# Editing a helical minibinder against a bacterial NIPSNAP domain

The target is a bacterial NIPSNAP domain-containing protein: MITVVRTFDVQHGKLQEAIAWATKMAAYQKETGSPSQPSVVRNINGAIDQLYYVVNWESLAIWEEWIKKGRQDPQLQQLLAERDTVFVAETVNLYETVG

The starting binder is a 91-residue miniprotein: MEEKERLVDAIVEVALAGARRGFRDDPPRAASESRKIRRYGELLRQASPETLRETLRVVERKAAEVDSILGYYAMMGELSKYMREIDRARR

Backbone model:
Amino acid sequence: MITVVRTFDVQHGKLQEAIAWATKMAAYQKETGSPSQPSVVRNINGAIDQLYYVVNWESLAIWEEWIKKGRQDPQLQQLLAERDTVFVAETVNLYETVG
Amino acid sequence: MEEKERLVDAIVEVALAGARRGFRDDPPRAASESRKIRRYGELLRQASPETLRETLRVVERKAAEVDSILGYYAMMGELSKYMREIDRARR
Repeated sequence: MITVVRTFDVQHGKLQEAIAWATKMAAYQKETGSPSQPSVVRNINGAIDQLYYVVNWESLAIWEEWIKKGRQDPQLQQLLAERDTVFVAETVNLYETVG
Repeated sequence: MEEKERLVDAIVEVALAGARRGFRDDPPRAASESRKIRRYGELLRQASPETLRETLRVVERKAAEVDSILGYYAMMGELSKYMREIDRARR
């Protein structure tokens, strides 16, 4: 199992917009047939300007196929453009389940 | 052109090369990541030359290792740490 965690650093004062964006992205992923369901979470006791988009994938290959599929959709491209208005940075970390 | 702008341009160009290598089989994704990288260049201009020199050193080393999507995200992970540091310092 591969867990993909996207950590977003939110622009000052834009936390509500960032949450709204991540919620739209999660809905898009669910409605377009993702084999895995996203979770949108935020840090409540540390880096409060961070938002996390977490998805567990059965394999790296399944995740890679999902990325390729999405690139062909104009709706996804619009969502990605909106992302640029609310975040400072995005970090993508991939974790393998070992236990 | 000032040292700062040269350092920013160097960081951006190195990261763009990493995106091309990491997504060589997916040009539309490479283009999307390139737009993100160019936006990072806007924030980098707010950093000190010392921060920019360190950022370039780290990103260059990681970019040289990029031959896959995983390598690309490792490079971008390091760059994003500096983006966060720069953003917090300017607040």

The binder meets the target mainly through its second and fourth helices. Helix 2 faces a largely charged stretch that includes target Arg71, Arg83, Asp84 and Glu90. Helix 4 runs from a hydrophobic patch (target Leu60, Trp63, Val92 and Leu94) along a strand toward target Asp9 and Asp49.

All structures and outcomes here are computed, and none comes from an assay. Each mutant is built on the running best and compared with it, beginning with the starting binder.

## 1. Y40W and R84K

Binder Tyr40 rests against target Ala89 and hydrogen-bonds to the Glu90 backbone, while binder Arg84 lies against target Asp9. The mutant is predicted to impair binding.

It cannot be placed reliably on the target, so its contacts are unknown. Tryptophan is bulkier and lacks the hydroxyl, and lysine keeps the charge without the flat guanidinium group. Either change could be responsible.

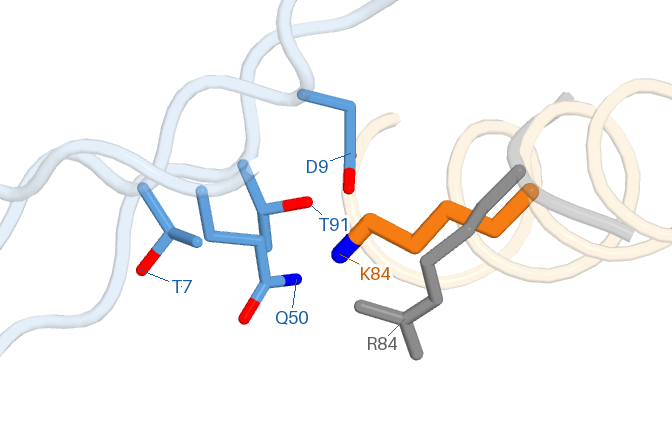
R84K near target Asp9, Gln50 and Thr91, with the mutant laid onto the earlier pose; in the close-ups, the old side chain is gray, the new one orange and the target's residues blue. In every panel, a dashed line is a polar contact in that particular model; the text goes by what most predictions agree on, which may be fewer bonds.

## 2. P28E and S80H

Binder Pro28 touches target Arg71. Binder Ser80 sits against target Thr91 and hydrogen-bonds to the Glu90 backbone. Replacing both gives a predicted loss.

The model finds no dependable binding arrangement. Histidine may be too large so close to the target strand, though removing the rigid proline could also matter.

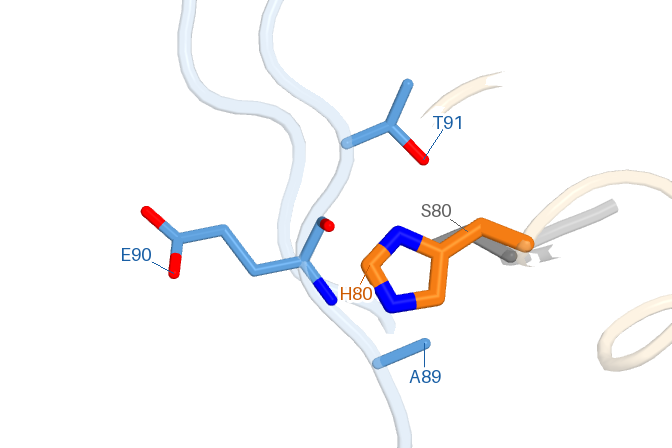
S80H beside target Ala89, Glu90 and Thr91.

## 3. R39K and L70K

Binder Arg39 leans on target Asp84 and hydrogen-bonds to its backbone, and binder Leu70 nestles against target Leu60 and Leu94. The double lysine mutant is predicted to impair binding.

Its position on the target is uncertain. Burying a charge between leucines is usually costly, which makes L70K a plausible cause, but lysine may also be a poor substitute for the hydrogen bonding of Arg39.

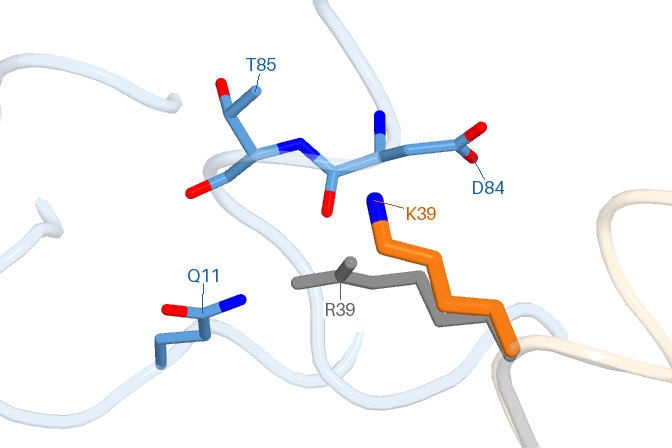
R39K near target Gln11, Asp84 and Thr85, with the mutant laid onto the earlier pose.

## 4. S32D and R35F

Binder Ser32 only grazes target Leu80, while binder Arg35 forms a salt bridge with target Asp84. The result is a predicted loss.

No trustworthy complex emerges. Phenylalanine cannot keep the salt bridge, and the edits together make this face more negative near an acidic target residue, which may explain the result.

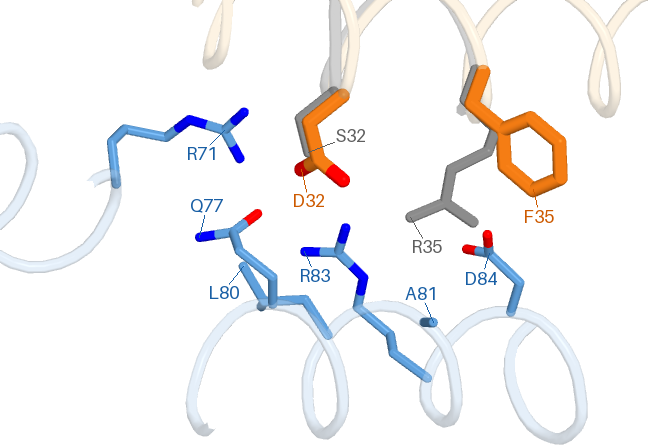
S32D and R35F with target residues including Arg71, Leu80, Arg83 and Asp84.

## 5. G77N and D87Y

Both positions are on binder helix 4, where Gly77 makes little contact with target Thr91 and Asp87 lies against target Val88. This mutant brings a large predicted gain and becomes the running best.

Asn77 fits against target Thr91 and hydrogen-bonds to the Val92 backbone and to Asn93. Tyr87 keeps the Val88 contact and reaches the backbone of target His12 with a hydrogen bond. Binder Arg88 also gains a salt bridge to target Asp9.

The asparagine amide can both donate and accept hydrogen bonds, which suits an exposed strand, and an aromatic ring is a better neighbor for valine than a carboxylate is. Both edits may contribute, and both are carried forward.

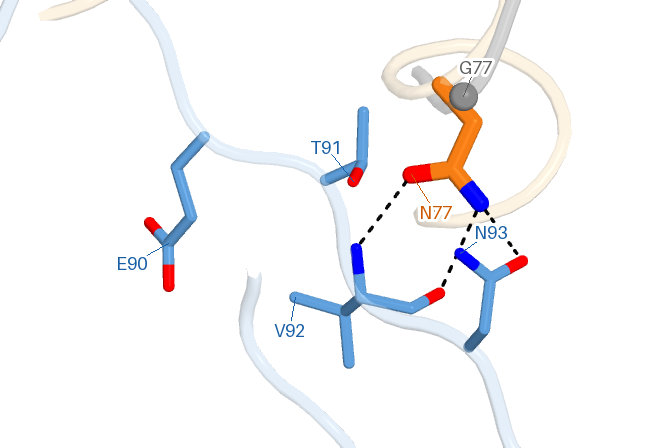
G77N beside target Glu90, Thr91, Val92 and Asn93.

## 6. E54R and Y73E

Binder Glu54, on helix 3, has no lasting contact with the target. Binder Tyr73 lies against target Trp63 and Val92. Together the edits are predicted to impair binding.

Arg54 stays clear of the target, and Glu73 keeps Val92 but loses Trp63. Binder Arg29 also comes close to the similarly charged target Arg6. Trading an aromatic ring for a charge on a hydrophobic patch is the likeliest cause.

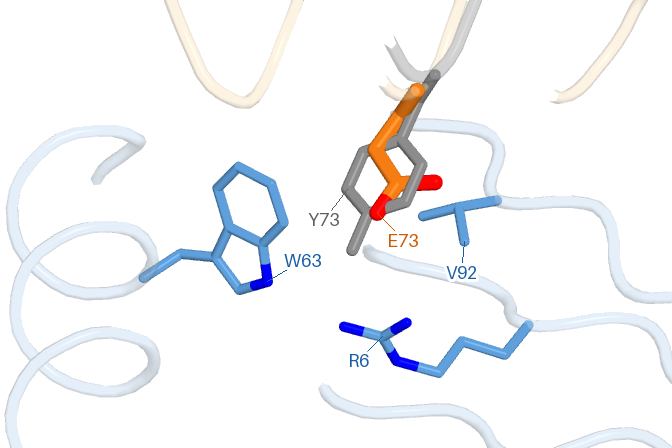
Y73E with target Arg6, Trp63 and Val92.

## 7. E42R and Y73E

Here the edit at binder Tyr73, the partner of target Trp63 and Val92, accompanies one at Glu42, a helix 2 residue that does not engage the target. The predicted loss is large.

Arg42 gains no contact, and Glu73 again touches only Val92. The missing ring probably matters, but the contacts do not explain why this loss exceeds the previous one.

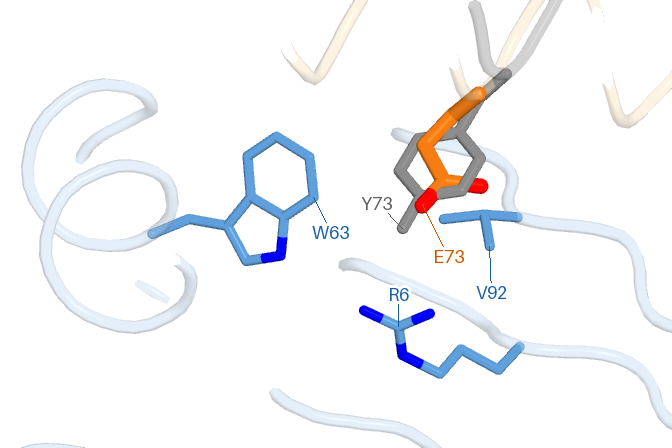
Y73E beside target Trp63, Val92 and Arg6.

## 8. E13R and S80A

Binder Glu13 is on helix 1, off the interface, and binder Ser80 hydrogen-bonds to the backbone of target Glu90. The mutant is predicted to improve binding, so both edits enter the running best.

Arg13 has no persistent target contact. Ala80 gives up the hydrogen bond and only brushes target Ala89, Glu90 and Thr91, so the contacts offer no clear explanation. Alanine favors helices and is cheaper to bury than serine, which may outweigh the lost bond. An indirect effect of E13R is also possible.

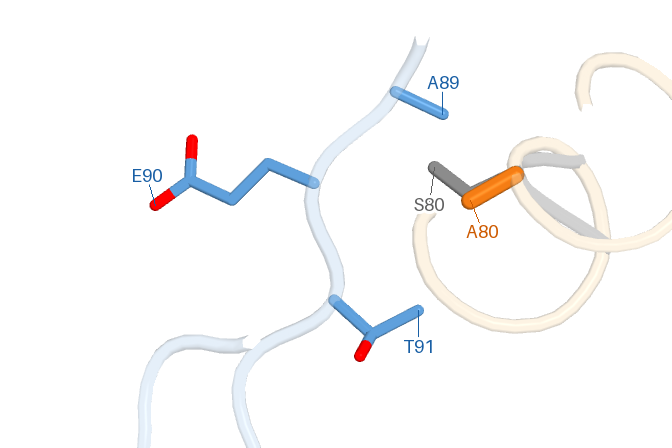
S80A facing target Ala89, Glu90 and Thr91.

## 9. E42R and Y73E on the updated binder

This pair returns in a binder that now carries Arg13 and Ala80. Binder Glu42 still makes no regular contact, and Tyr73 still meets target Trp63 and Val92. The outcome is a predicted loss.

Arg42 remains uninvolved and Glu73 loses Trp63. The salt bridge that binder Arg88 makes with target Asp49 in the running best also disappears. The updated binder seems to need the aromatic contact too.

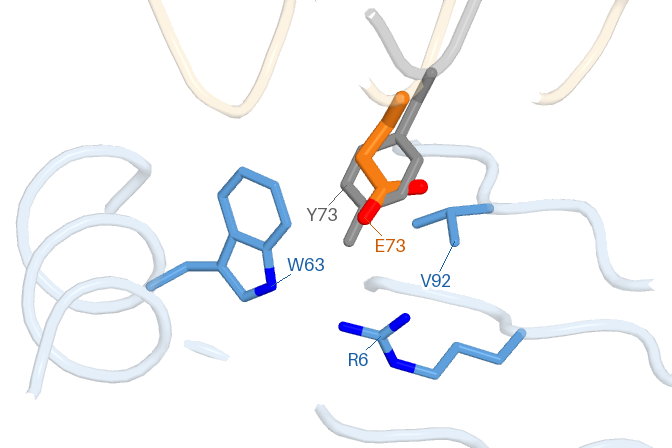
Y73E in the updated binder, with target Arg6, Trp63 and Val92.

## 10. E33N and R84L

Binder Glu33 lightly touches target Arg83. Binder Arg84 now both rests against target Asp9 and forms a salt bridge with it. Changing them is predicted to impair binding.

Leu84 still touches Asp9 but cannot pair with its charge, and Asn33 merely skims target Arg71. Binder Ser32 gains a hydrogen bond to Arg71, while binder Arg39 loses its bond to the target Asp84 backbone. The missing salt bridge is a reasonable suspect, although the shifts along helix 2 may contribute.

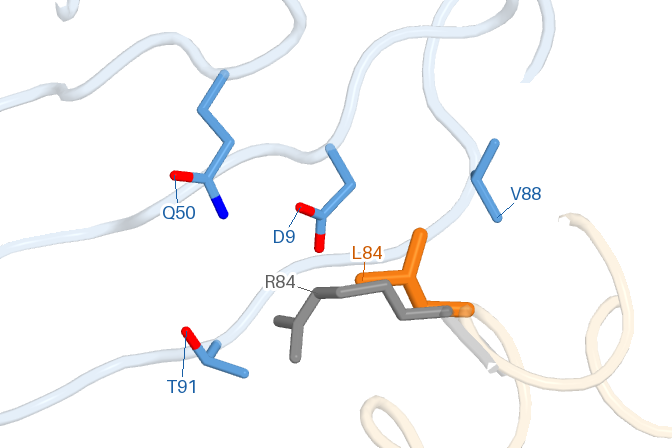
R84L with target Asp9, Gln50, Val88 and Thr91.

## 11. L70Y and N77T

Binder Leu70 contacts target Leu60 and Leu94. Binder Asn77 sits against target Thr91 and hydrogen-bonds to the Val92 backbone and Asn93. A large predicted loss follows.

Tyr70 keeps only Leu94, and Thr77 touches Thr91 without the hydrogen bonds. Binder Pro28, Ile69 and Arg88 also lose their contacts with target Arg71, Ile67 and Asp49, respectively. Threonine is probably too short to replace the amide, and tyrosine may fit the leucine's space poorly enough to shift the binder.

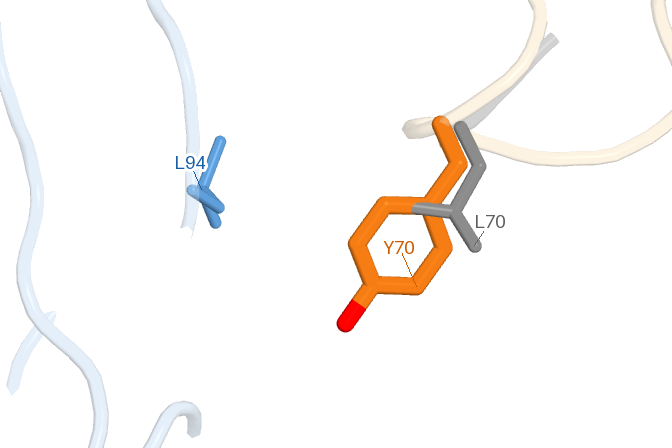
L70Y near target Leu94, with the old binder laid onto the new pose.

## 12. Y73E and M83Q

Binder Tyr73 covers target Trp63 and Val92, while binder Met83 makes only glancing contact with target Val88 and Ala89. This combination is predicted to impair binding.

Gln83 adds a hydrogen bond to the Val88 backbone, but Glu73 once more loses Trp63. Any benefit from the new bond appears too small to offset the missing ring, so the value of M83Q alone remains unknown.

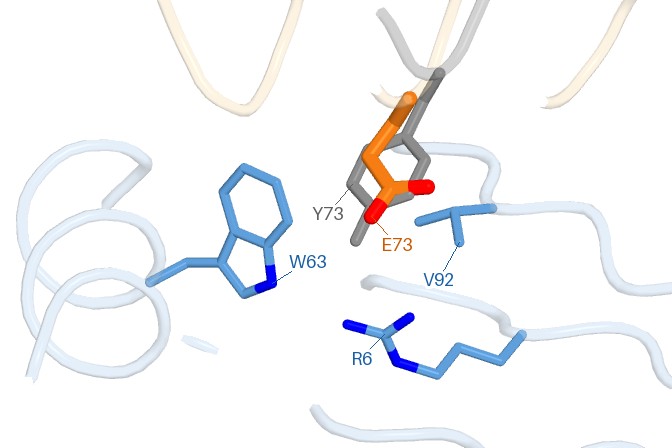
Y73E next to target Arg6, Trp63 and Val92.

## 13. Y40V and Y73E

Binder Tyr40 touches target Ala89 and hydrogen-bonds to the Glu90 backbone, and binder Tyr73 meets target Trp63 and Val92. Removing both tyrosines produces a large predicted loss.

Val40 no longer engages the target, and Glu73 retains only Val92. Binder Pro28 loses target Arg71, Leu70 loses target Leu60, and Asn77 loses its bond to target Asn93, although binder Arg84 gains one to target Thr91. Such scattered changes suggest that the tyrosines help hold both helices in position.

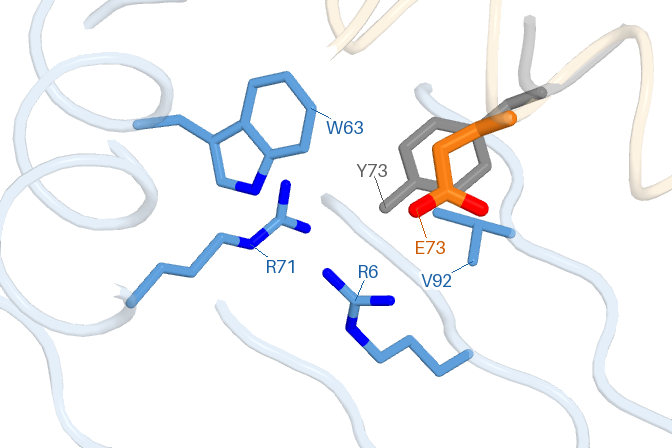
Y73E with target Arg6, Trp63, Arg71 and Val92.

## 14. R29Y and N77D

Binder Arg29 lies along target Ile67 and hydrogen-bonds to its backbone. Binder Asn77 touches target Thr91 and bonds to the Val92 backbone and Asn93. The mutant is predicted to impair binding by a large margin.

Tyr29 contacts target Arg71 instead of Ile67. Asp77 keeps Thr91 but loses the hydrogen bonds, while binder Arg84 picks up one to Thr91. Aspartate has nearly the shape of asparagine but cannot donate a hydrogen bond, so the amide likely matters. Losing Arg29 may share the blame.

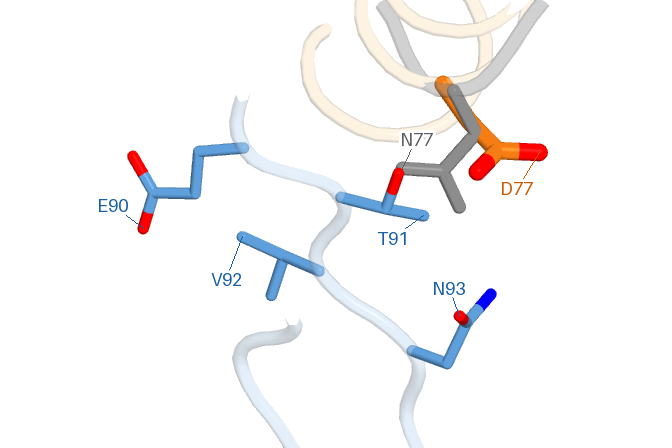
N77D beside target Glu90, Thr91, Val92 and Asn93.

## 15. K4R and L16V

Binder Lys4 and Leu16 both belong to helix 1, and neither has a sustained contact with the target. Predicted binding is essentially unchanged, and the running best stays as it is.

Arg4 and Val16 also remain off the interface. A neutral result is reasonable for conservative edits that preserve charge and hydrophobic character away from the site.

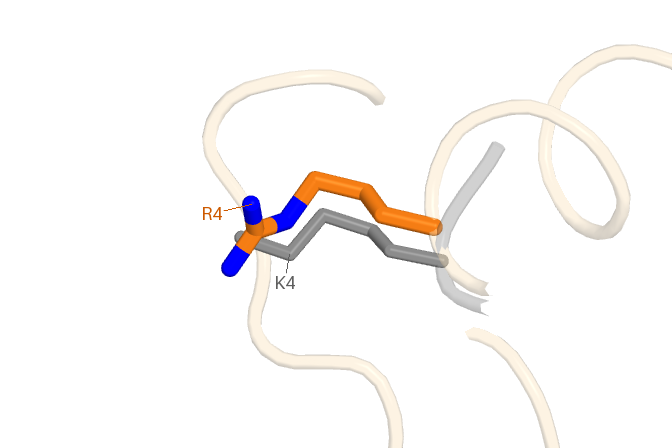
K4R, with no target residue close enough to be drawn.

## 16. A80S and Y87L

Binder Ala80 sits lightly against target Ala89, Glu90 and Thr91. Binder Tyr87 touches target Val88 and hydrogen-bonds to the His12 backbone. These edits give a large predicted loss.

Ser80 recovers its bond to the Glu90 backbone. Leu87 keeps Val88 but cannot bond to His12, and binder Arg88 loses its salt bridge with target Asp49. Hydrophobic contact alone seems insufficient at position 87, although the return to serine may also cost something.

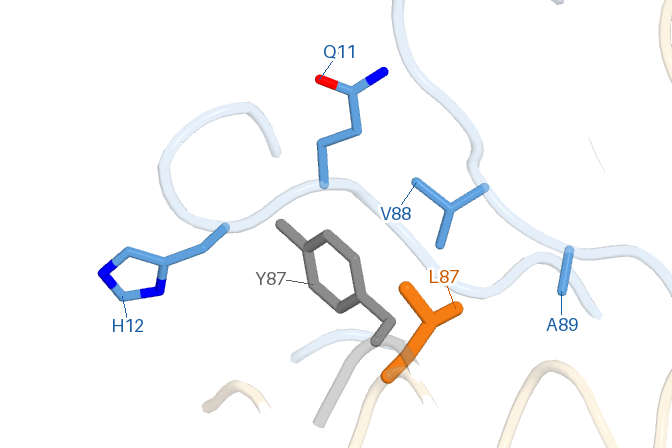
Y87L with target Gln11, His12, Val88 and Ala89.

## 17. I69D and R88Y

Binder Ile69 rests against target Trp63 and Ile67, and binder Arg88 forms a salt bridge with target Asp49. The pair is predicted to impair binding.

Asp69 gives up the hydrophobic contacts and sits near target Glu64, another negative charge. Tyr88 touches Asp49 and hydrogen-bonds to the target Val10 backbone. Binder Tyr87 gains contact with target Gln11, while Pro28 loses target Arg71. The new contacts probably fail to make up for the repulsion, the lost packing and the missing salt bridge.

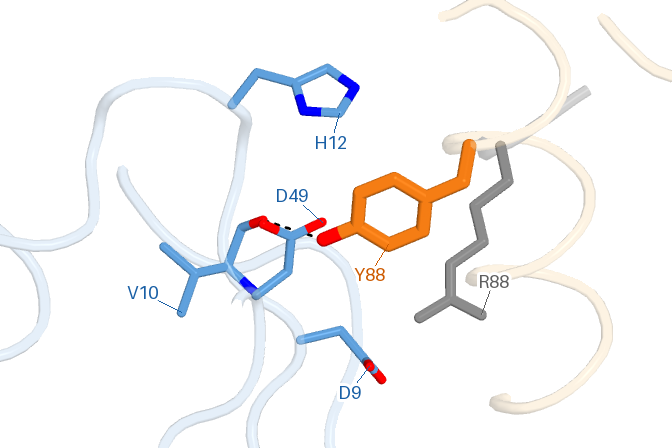
R88Y with target Asp9, Val10, His12 and Asp49.

## The overall best

Mutant 8 is the overall best, carrying E13R, G77N, S80A and D87Y. It shows a large predicted gain over the starting binder, and its interface is modelled with confidence.

Its sequence is: MEEKERLVDAIVRVALAGARRGFRDDPPRAASESRKIRRYGELLRQASPETLRETLRVVERKAAEVDSILGYYAMMNELAKYMREIYRARR

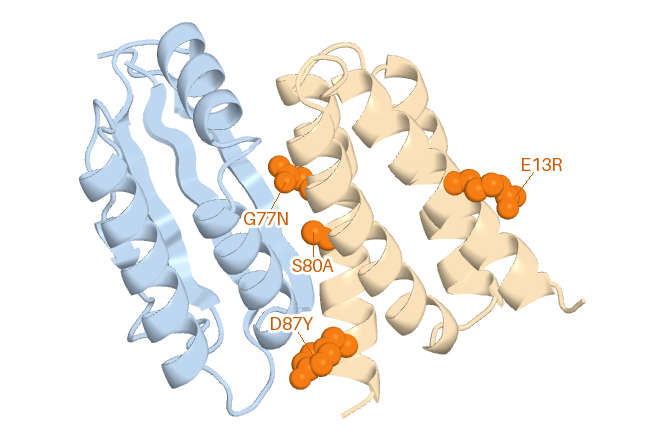
The final complex, with the target in pale blue, the binder in pale orange and the side chains that differ from the start as orange spheres.

## What this target wants from a binder

The predictions favor hydrophobic side chains over target Leu60, Trp63, Ile67, Val92 and Leu94, supplied here by binder Ile69, Leu70 and the ring of Tyr73. Along the target strand, they favor an amide at binder position 77 to bond with Val92 and Asn93, and a small residue such as alanine at 80. Tyrosine suits binder positions 40 and 87, where it combines packing with a hydrogen bond to the backbone of target Glu90 or His12.

Around this center, the favored design pairs binder Arg39, Arg84 and Arg88 with target Asp84, Asp9 and Asp49, and binder Lys36 with target Glu90. Binder Pro28 and Arg29 hold the edge at target Arg71 and Ile67.

The predictions argue against charges at binder positions 69, 70 and 73, bulk at 80, and giving up the hydrogen bonds at 40, 77 and 87. Because every mutant carries two edits, these preferences for individual positions remain inferences.